The starting design was a nanobody set against a DUF1858 domain-containing protein from Chloroflexota. Residues are numbered sequentially along each chain, without an antibody numbering scheme.

Target sequence: MKDEIVAHSLPTSDMTVAEVLEYWPETVSVFQDFKTACVGCVMAPFDTMSDVARIYQLELSEIIEALHRAVKMADQDGGPATD

Starting nanobody: QVQLVESGGGLVQAGGSLRLSCAASGYTSGIIADGWYRQAPGKERELVAGIIIRVGMTYYADSVKGRFTISRDNAKNTVYLQMNSLKPEDTAVYYCAALDLGPGRTTYWGQGTQVTVSS

A model of the two together, with the target as the first chain:
């Protein structure tokens, strides 16, 4: 059965950085990309995704979409059994 | 029920080093991240360094990058802060924090350890 998916199927804006990385370790590259693209940006583990967007004047929707893309790409790579 | 105990604070000359320790005890299986905060007199508490346990990803405030290193001994449930090249501006009470995924996303705090850097 493919779909033993828990209630946290995708990252949400009220999750902390630590929670997102705990549930979806594959998202580490998204956070690393933001750190390199945004001089002075820090992804504090205890801040929510909303906090990060507010503090660094980033678009929350762009952060969430990037996280969702990373999760969905990992699902496709390790996704459902063959047809 | 998590208890955090900091140790390793003290008085040190500018340019010196200290290593802080924070031992976690109690029901620690839900801890997903550790952090070191500091609070200088008259200032708000600020996050200095953090570590996300599962992935090992670390965070540092700009003021301490290149001088401080956070690390964790998972077997001992102990997080460390190695502080090098200390400056008088680093003088503060340092607090360990742990984020627990248990009920309500609880953050636990230690009672703090004083670090004083003299010129």
């Amino acid at each position: 059965m493919k779909d033993e998916i828990v209630a946290h199927s995708l990252p949400t804006s009220d999750m902390t950085v630590a929670e997102v990385l705990e549930y979806w370790p594959e998202t580490v590259s998204v956070f690393q990309d933001f750190k390199t693209a945004c001089v002075g940006c820090v992804m504090a583990p205890f801040d929510t995704m909303s906090d990060v967007a507010r503090i660094y004047q980033l678009e929350l929707s762009e952060i969430i979409e990037a996280l969702h893309r990373a999760v969905k790409m990992a699902d496709q790579d390790g996704g459902p059994a063959t047809d | 029920q998590v208890q955090l105990v900091e140790s390793g604070g003290g008085l040190v000359q500018a340019g010196g080093s200290l290593r802080l320790s924070c031992a976690a005890s109690g029901y620690t299986s839900g801890i997903i991240a550790d952090g070191w905060y500091r609070q200088a007199p008259g200032k708000e508490r600020e996050l200095v360094a953090g570590i996300i346990i599962r992935v090992g990803m670390t965070y540092y405030a700009d003021s301490v990058k290149g001088r401080f290193t956070i690390s964790r001994d998972n077997a001992k449930n102990t997080v460390y802060l190695q502080m090098n090249s200390l400056k008088p501006e680093d003088t503060a009470v340092y607090y360990c924090a742990a984020l627990d995924l248990g009920p309500g996303r609880t953050t636990y705090w230690g009672q703090g350890t004083q670090v004083t850097v003299s010129s």

The binder's CDR2 covered a largely nonpolar patch, with Ile52, Val55, Met57 and Tyr59 spread over target residues including Ala18, Leu21, Pro25, Phe31, Val42 and Pro45. Binder Ile32 in CDR1 and Arg54 in CDR2 met the target helix carrying Glu19 and Glu22. In CDR3, Leu101 and Arg105 reached target Glu19 and Leu99 lay against target Phe46, while framework Leu47 touched target Ala44. Every structure and binding outcome described here was predicted by computation, and none was measured. Substitutions were always in the binder, and each trial was compared with the best design up to that point, called the reference.

Trial 1 combined I52V with P103R. Ile52 had rested on target Val17, Ala18, Leu21 and Pro45, while Pro103 in CDR3 had no stable contact. Introduced into this binder, the pair was a predicted improvement for binding, and the variant became the reference. Val52 kept these partners except Val17, and Arg103 found none. A smaller side chain may have fitted the patch more comfortably, or arginine may have suited an acidic target, but the two effects could not be separated.

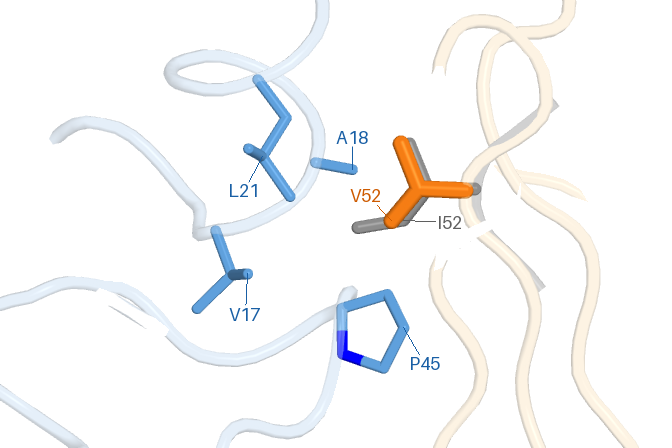
I52V beside target Val17, Ala18, Leu21 and Pro45, with the old side chain gray, the new one orange and the target's residues blue. Here and below, any dashes link polar atoms that lie close in one sampled model; the text counts only contacts that most of the models share.

Trial 2 made A98S, at a CDR3 alanine that only grazed target Phe46. The predicted effect on binding was about neutral, and the reference stayed. Ser98 brushed the ring just as lightly, so the added hydroxyl apparently had little to gain or disturb.

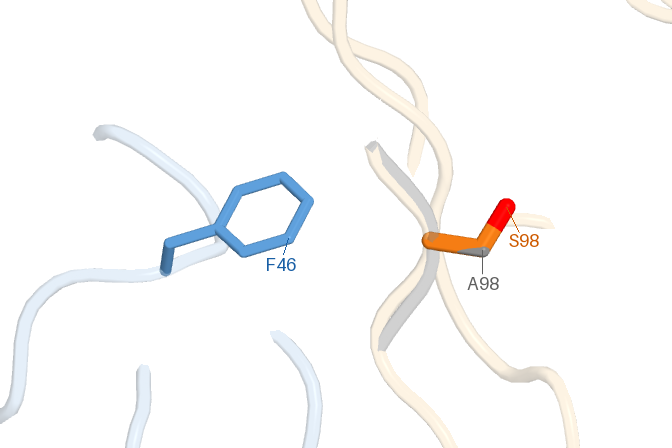
A98S next to target Phe46.

Trial 3 paired I32V with A97L. Ile32 had lain across target Ala18, Glu19 and Glu22, and Ala97 against Phe46. With both in the sequence, predicted affinity was lower. Val32 reached only Glu22. Leu97 still met Phe46, but its surroundings shifted: binder Ala33 gained contact with the ring, Leu47 moved to it from target Ala44, and Thr107 lost it. Poorer coverage of the helix or crowding around Phe46 could each explain the decline.

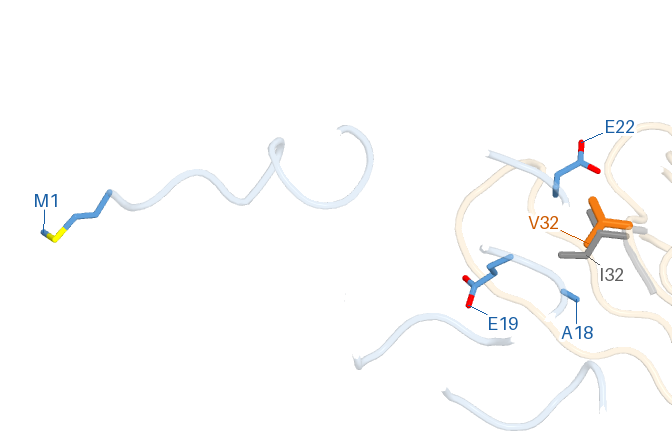
I32V with target Ala18, Glu19 and Glu22.

Trial 4 introduced I32Y and L101M, replacing the isoleucine on the helix and a leucine that touched target Glu19 and Tyr23. Modelled binding declined. The nanobody took a different pose, with Tyr32 on target Ala18, Leu21 and Pro45 and hydrogen-bonded to the Val42 backbone, and Met101 on Ala18 and Glu22. The aromatic ring may have been too large for the original arrangement, and its new contacts evidently did not compensate for the move.

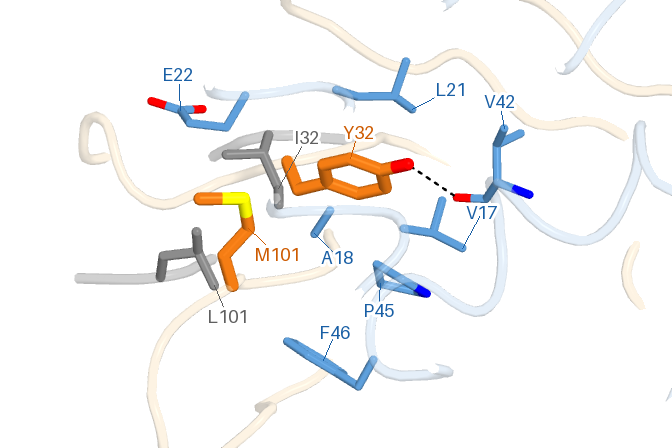
I32Y and L101M near target Ala18, Leu21, Glu22, Val42 and Pro45, with the old binder laid onto the new pose.

Trial 5 brought together I32G and R54V. Alongside Ile32 on the helix, Arg54 had leaned on target Glu22 and Pro25 and hydrogen-bonded to the Glu22 backbone. Together the substitutions were a large setback for predicted binding, and no reliable pose emerged. Glycine has no side chain to pack and valine's cannot donate a hydrogen bond, so the binder probably lost neighboring holds on the helix at once.

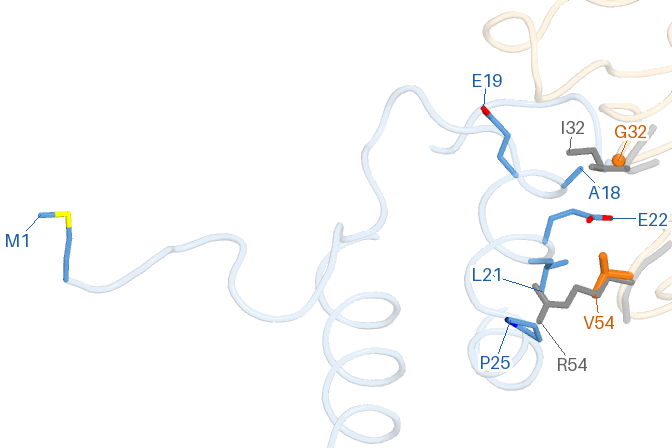
I32G and R54V with target Ala18, Glu19, Glu22 and Pro25.

Trial 6 tested V52T with R105E. Val52 had sat on target Ala18, Leu21 and Pro45. Arg105 had packed against Glu19, formed a salt bridge with it and hydrogen-bonded to the Asp14 backbone. The pair was computed to be strongly unfavorable, and the binder could not be placed with confidence. Threonine brought a hydroxyl to a nonpolar patch, and glutamate put negative charge where an acidic partner would repel it. Either could have been costly.

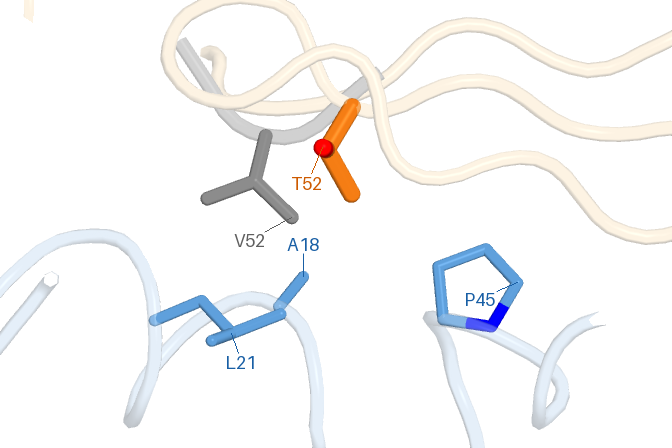
V52T beside target Ala18, Leu21 and Pro45.

Trial 7 made I32F and R105S, changing two residues that both touched target Glu19. Once they were in the sequence, expected affinity was far lower, and the pose was uncertain. Serine is too short and uncharged to replace the arginine's salt bridge, while phenylalanine may have posed the same problem of bulk as tyrosine.

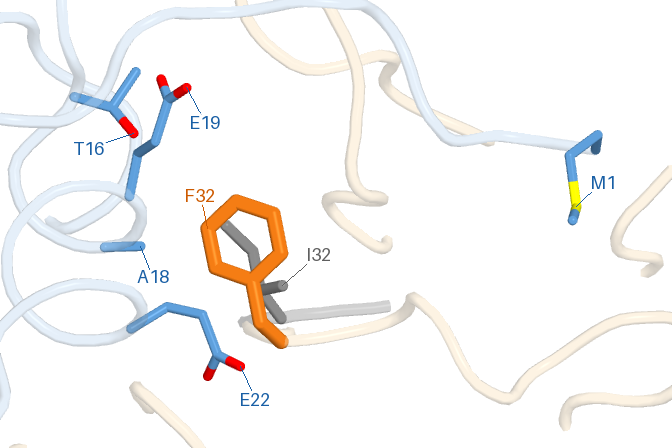
I32F with target Thr16, Ala18, Glu19 and Glu22.

Trial 8 combined G30V with R54T. Gly30 in CDR1 had no lasting contact, whereas Arg54 spanned target Glu22 and Pro25. With these in the reference, predicted binding weakened. Val30 stayed off the target, and Thr54 hydrogen-bonded to Glu22 but lacked the arginine's packing. A hydrogen bond alone may not replace a long, charged side chain, although losing glycine's flexibility could also have affected CDR1.

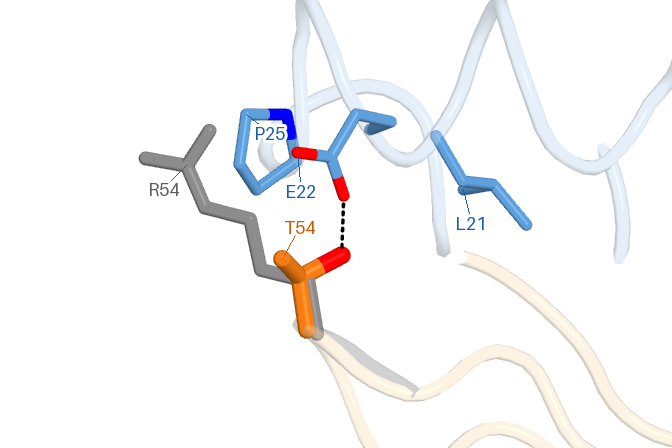
R54T near target Leu21, Glu22 and Pro25.

Trial 9 paired I51F with R54Q. Ile51 in CDR2 had only skimmed target Pro45, and Arg54 held the Glu22 backbone. These substitutions were a setback for modelled binding. Phe51 remained marginal, Gln54 kept Pro25 but let go of Glu22, and binder Thr107 lost target Phe46. The result again suggested that arginine's reach and charge suited this end of the helix, though a cost from Phe51 could not be excluded.

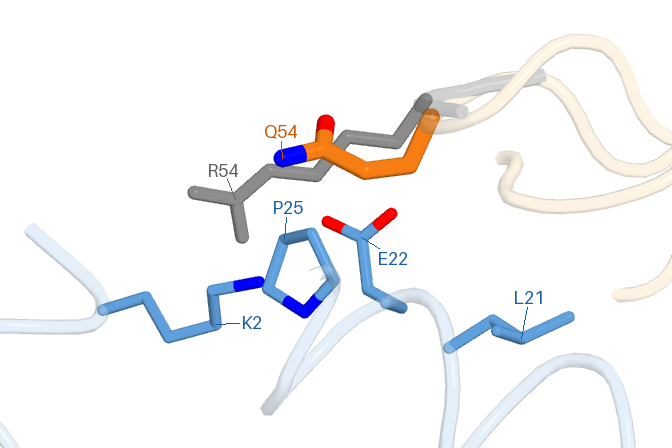
R54Q near target Leu21, Glu22 and Pro25.

Trial 10 introduced S29L and G35F, both in CDR1. Ser29 had no consistent partner, and Gly35 lay at the edge of contact with target Phe46. The prediction was strongly unfavorable, with no dependable pose. A rigid ring in place of glycine may have crowded Phe46 or the binder's own residues, but the part played by Leu29 was unknown.

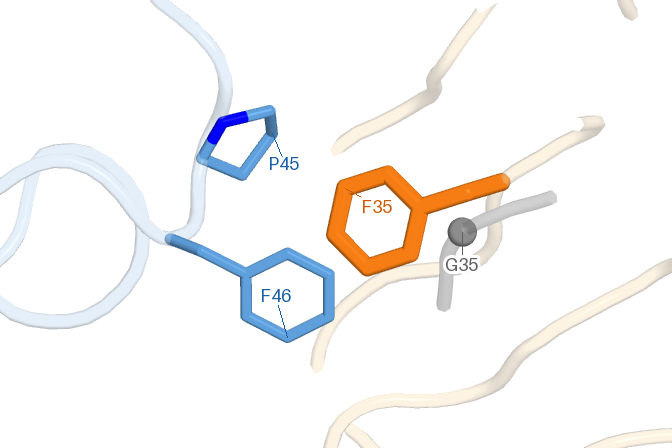
G35F beside target Pro45 and Phe46.

Trial 11 made Y59V alone. This CDR2 tyrosine had rested on target Val42, Ala44 and Pro45. With the substitution in place, predicted affinity was much higher, and the variant became the reference. Val59 touched Val42, Met43 and Pro45. A compact, branched side chain probably let this nonpolar loop settle against the binder more easily than the long aromatic one had. Because nothing else changed, the gain belonged to this position.

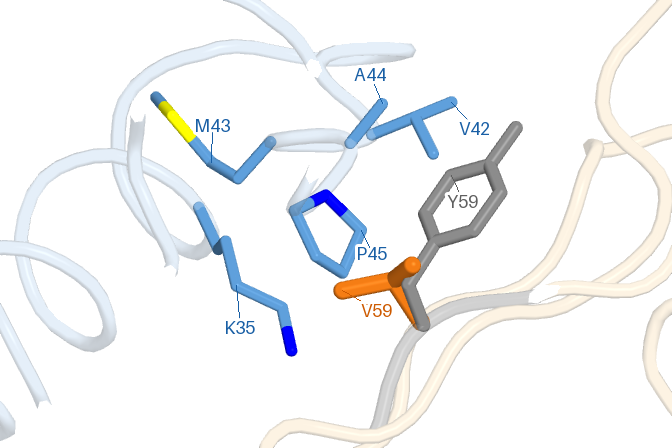
Y59V with target Val42, Met43, Ala44 and Pro45.

Trial 12 tested G35E with V52I. Gly35 had scarcely met target Phe46, and Val52 sat on Ala18, Leu21 and Pro45. When the pair entered the reference, computed binding declined sharply, and no trustworthy pose remained. Burying a glutamate can be expensive, and isoleucine added bulk at the center of the interface. Ile52 had been accommodated in the starting design, however, so the cause was unclear.

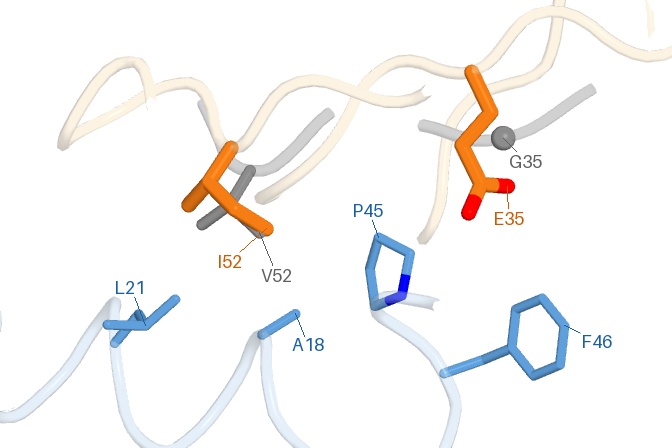
G35E and V52I with target Ala18, Leu21, Pro45 and Phe46.

Trial 13 combined G50M with R105K. Gly50 in CDR2 had been in faint contact with target Pro45, while Arg105 now touched Thr16 as well as Asp14 and Glu19. The pair was a major setback for predicted binding and left the placement unresolved. Lysine keeps the charge but lacks the broad guanidinium group that can hydrogen-bond to several partners. Methionine might equally have lacked room beside Pro45.

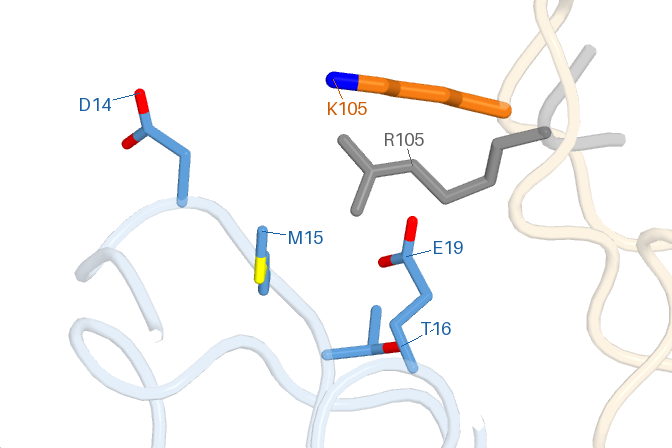
R105K near target Asp14, Thr16 and Glu19, with the variant laid onto the earlier design's pose.

Trial 14 paired G35E with D100S. Gly35 had grazed target Phe46, and Asp100 in CDR3 had no steady partner. The prediction was favorable, and this variant became the reference. Glu35 packed against Pro45 and Phe46 and hydrogen-bonded to the Phe46 backbone. Ser100 made no stable contact, and binder Val59 lost Pro45. Glutamate may have filled space with its flexible chain, while removing Asp100 may have offset the added negative charge. Glu35 alone could therefore not explain trial 12, where Ile52 or the retained Asp100 may have made the difference.

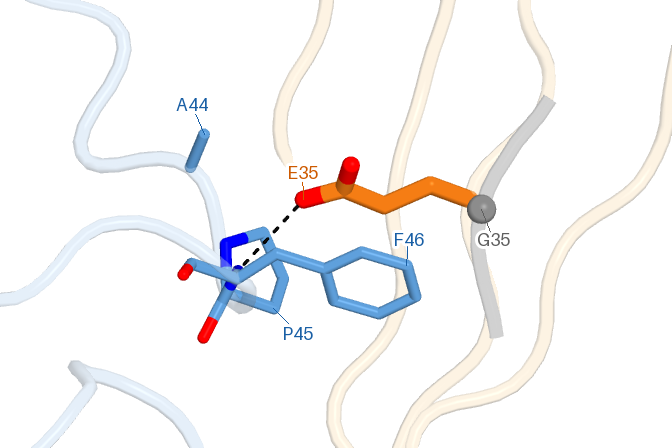
G35E beside target Ala44, Pro45 and Phe46.

Trial 15 made L101Y, at a leucine whose contact had narrowed to target Glu19. With tyrosine there, expected affinity was lower. Tyr101 still packed on Glu19 and even added a hydrogen bond to it, so the contacts did not explain the loss. An exposed hydrogen bond often gains little over bonding to water, and the ring may have fitted less well.

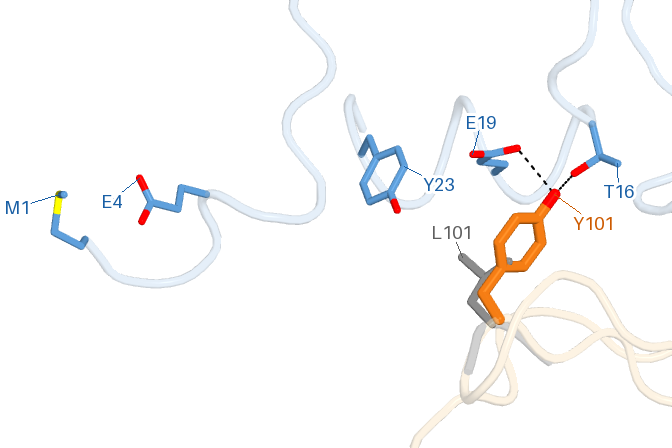
L101Y with target Thr16, Glu19 and Tyr23.

Trial 16 introduced V59Y and R105H. Val59 had rested on target Val42, and Arg105 on Asp14, Thr16 and Glu19. Predicted binding fell steeply, and the binder had no convincing position. Restoring tyrosine reversed an earlier gain, while histidine, shorter and mostly neutral, was unlikely to sustain the salt bridge. Both probably contributed.

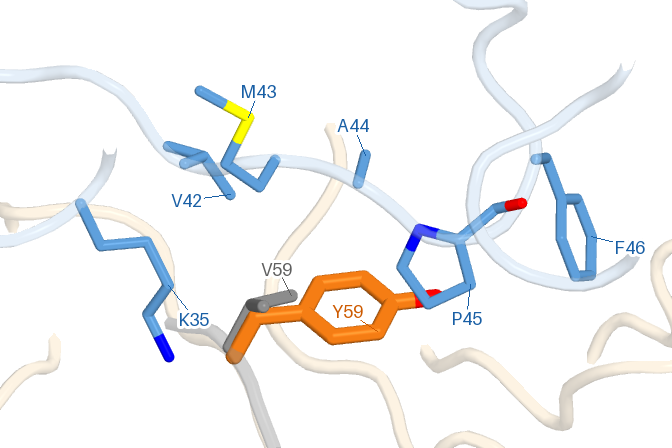
V59Y near target Val42, Met43, Ala44 and Pro45, with the variant laid onto the earlier design's pose.

The best design overall came from trial 14 and carried G35E, I52V, Y59V, D100S and P103R. It was predicted to bind far better than the starting nanobody, with a confidently modelled interface.

Its sequence: QVQLVESGGGLVQAGGSLRLSCAASGYTSGIIADEWYRQAPGKERELVAGIVIRVGMTVYADSVKGRFTISRDNAKNTVYLQMNSLKPEDTAVYYCAALSLGRGRTTYWGQGTQVTVSS

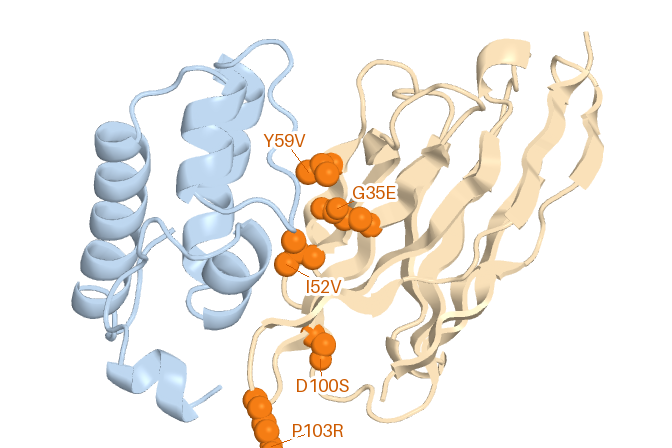
The whole final complex, with the target pale blue, the binder pale orange and the side chains that differ from the start as orange spheres.

Taken together, the predictions favored modest nonpolar side chains over the target's hydrophobic surface. The clearest case was binder Val59 on target Val42. Val52 and Val55 covered the patch around target Leu21, and Met57 extended to Val28 and Phe31, beside a backbone hydrogen bond from binder Thr58 to target Lys35. Target Phe46 was surrounded by binder Ala33, Ala97, Leu99 and Thr107, and also by Glu35, which was favored in the company of Ser100 and Val52.

Along the acidic helix, the predictions favored aliphatic packing from binder Ile32 and Leu101, with Arg54 at target Glu22 and Arg105 at target Glu19 and the Asp14 backbone. Every variant that replaced Ile32 or either of these arginines fared worse, although each also carried a second substitution. The models argued against tyrosine at binder positions 59 and 101 and, less directly, against aromatic rings at 32 and 35, bulk at 50, a hydroxyl at 52 and giving up either arginine.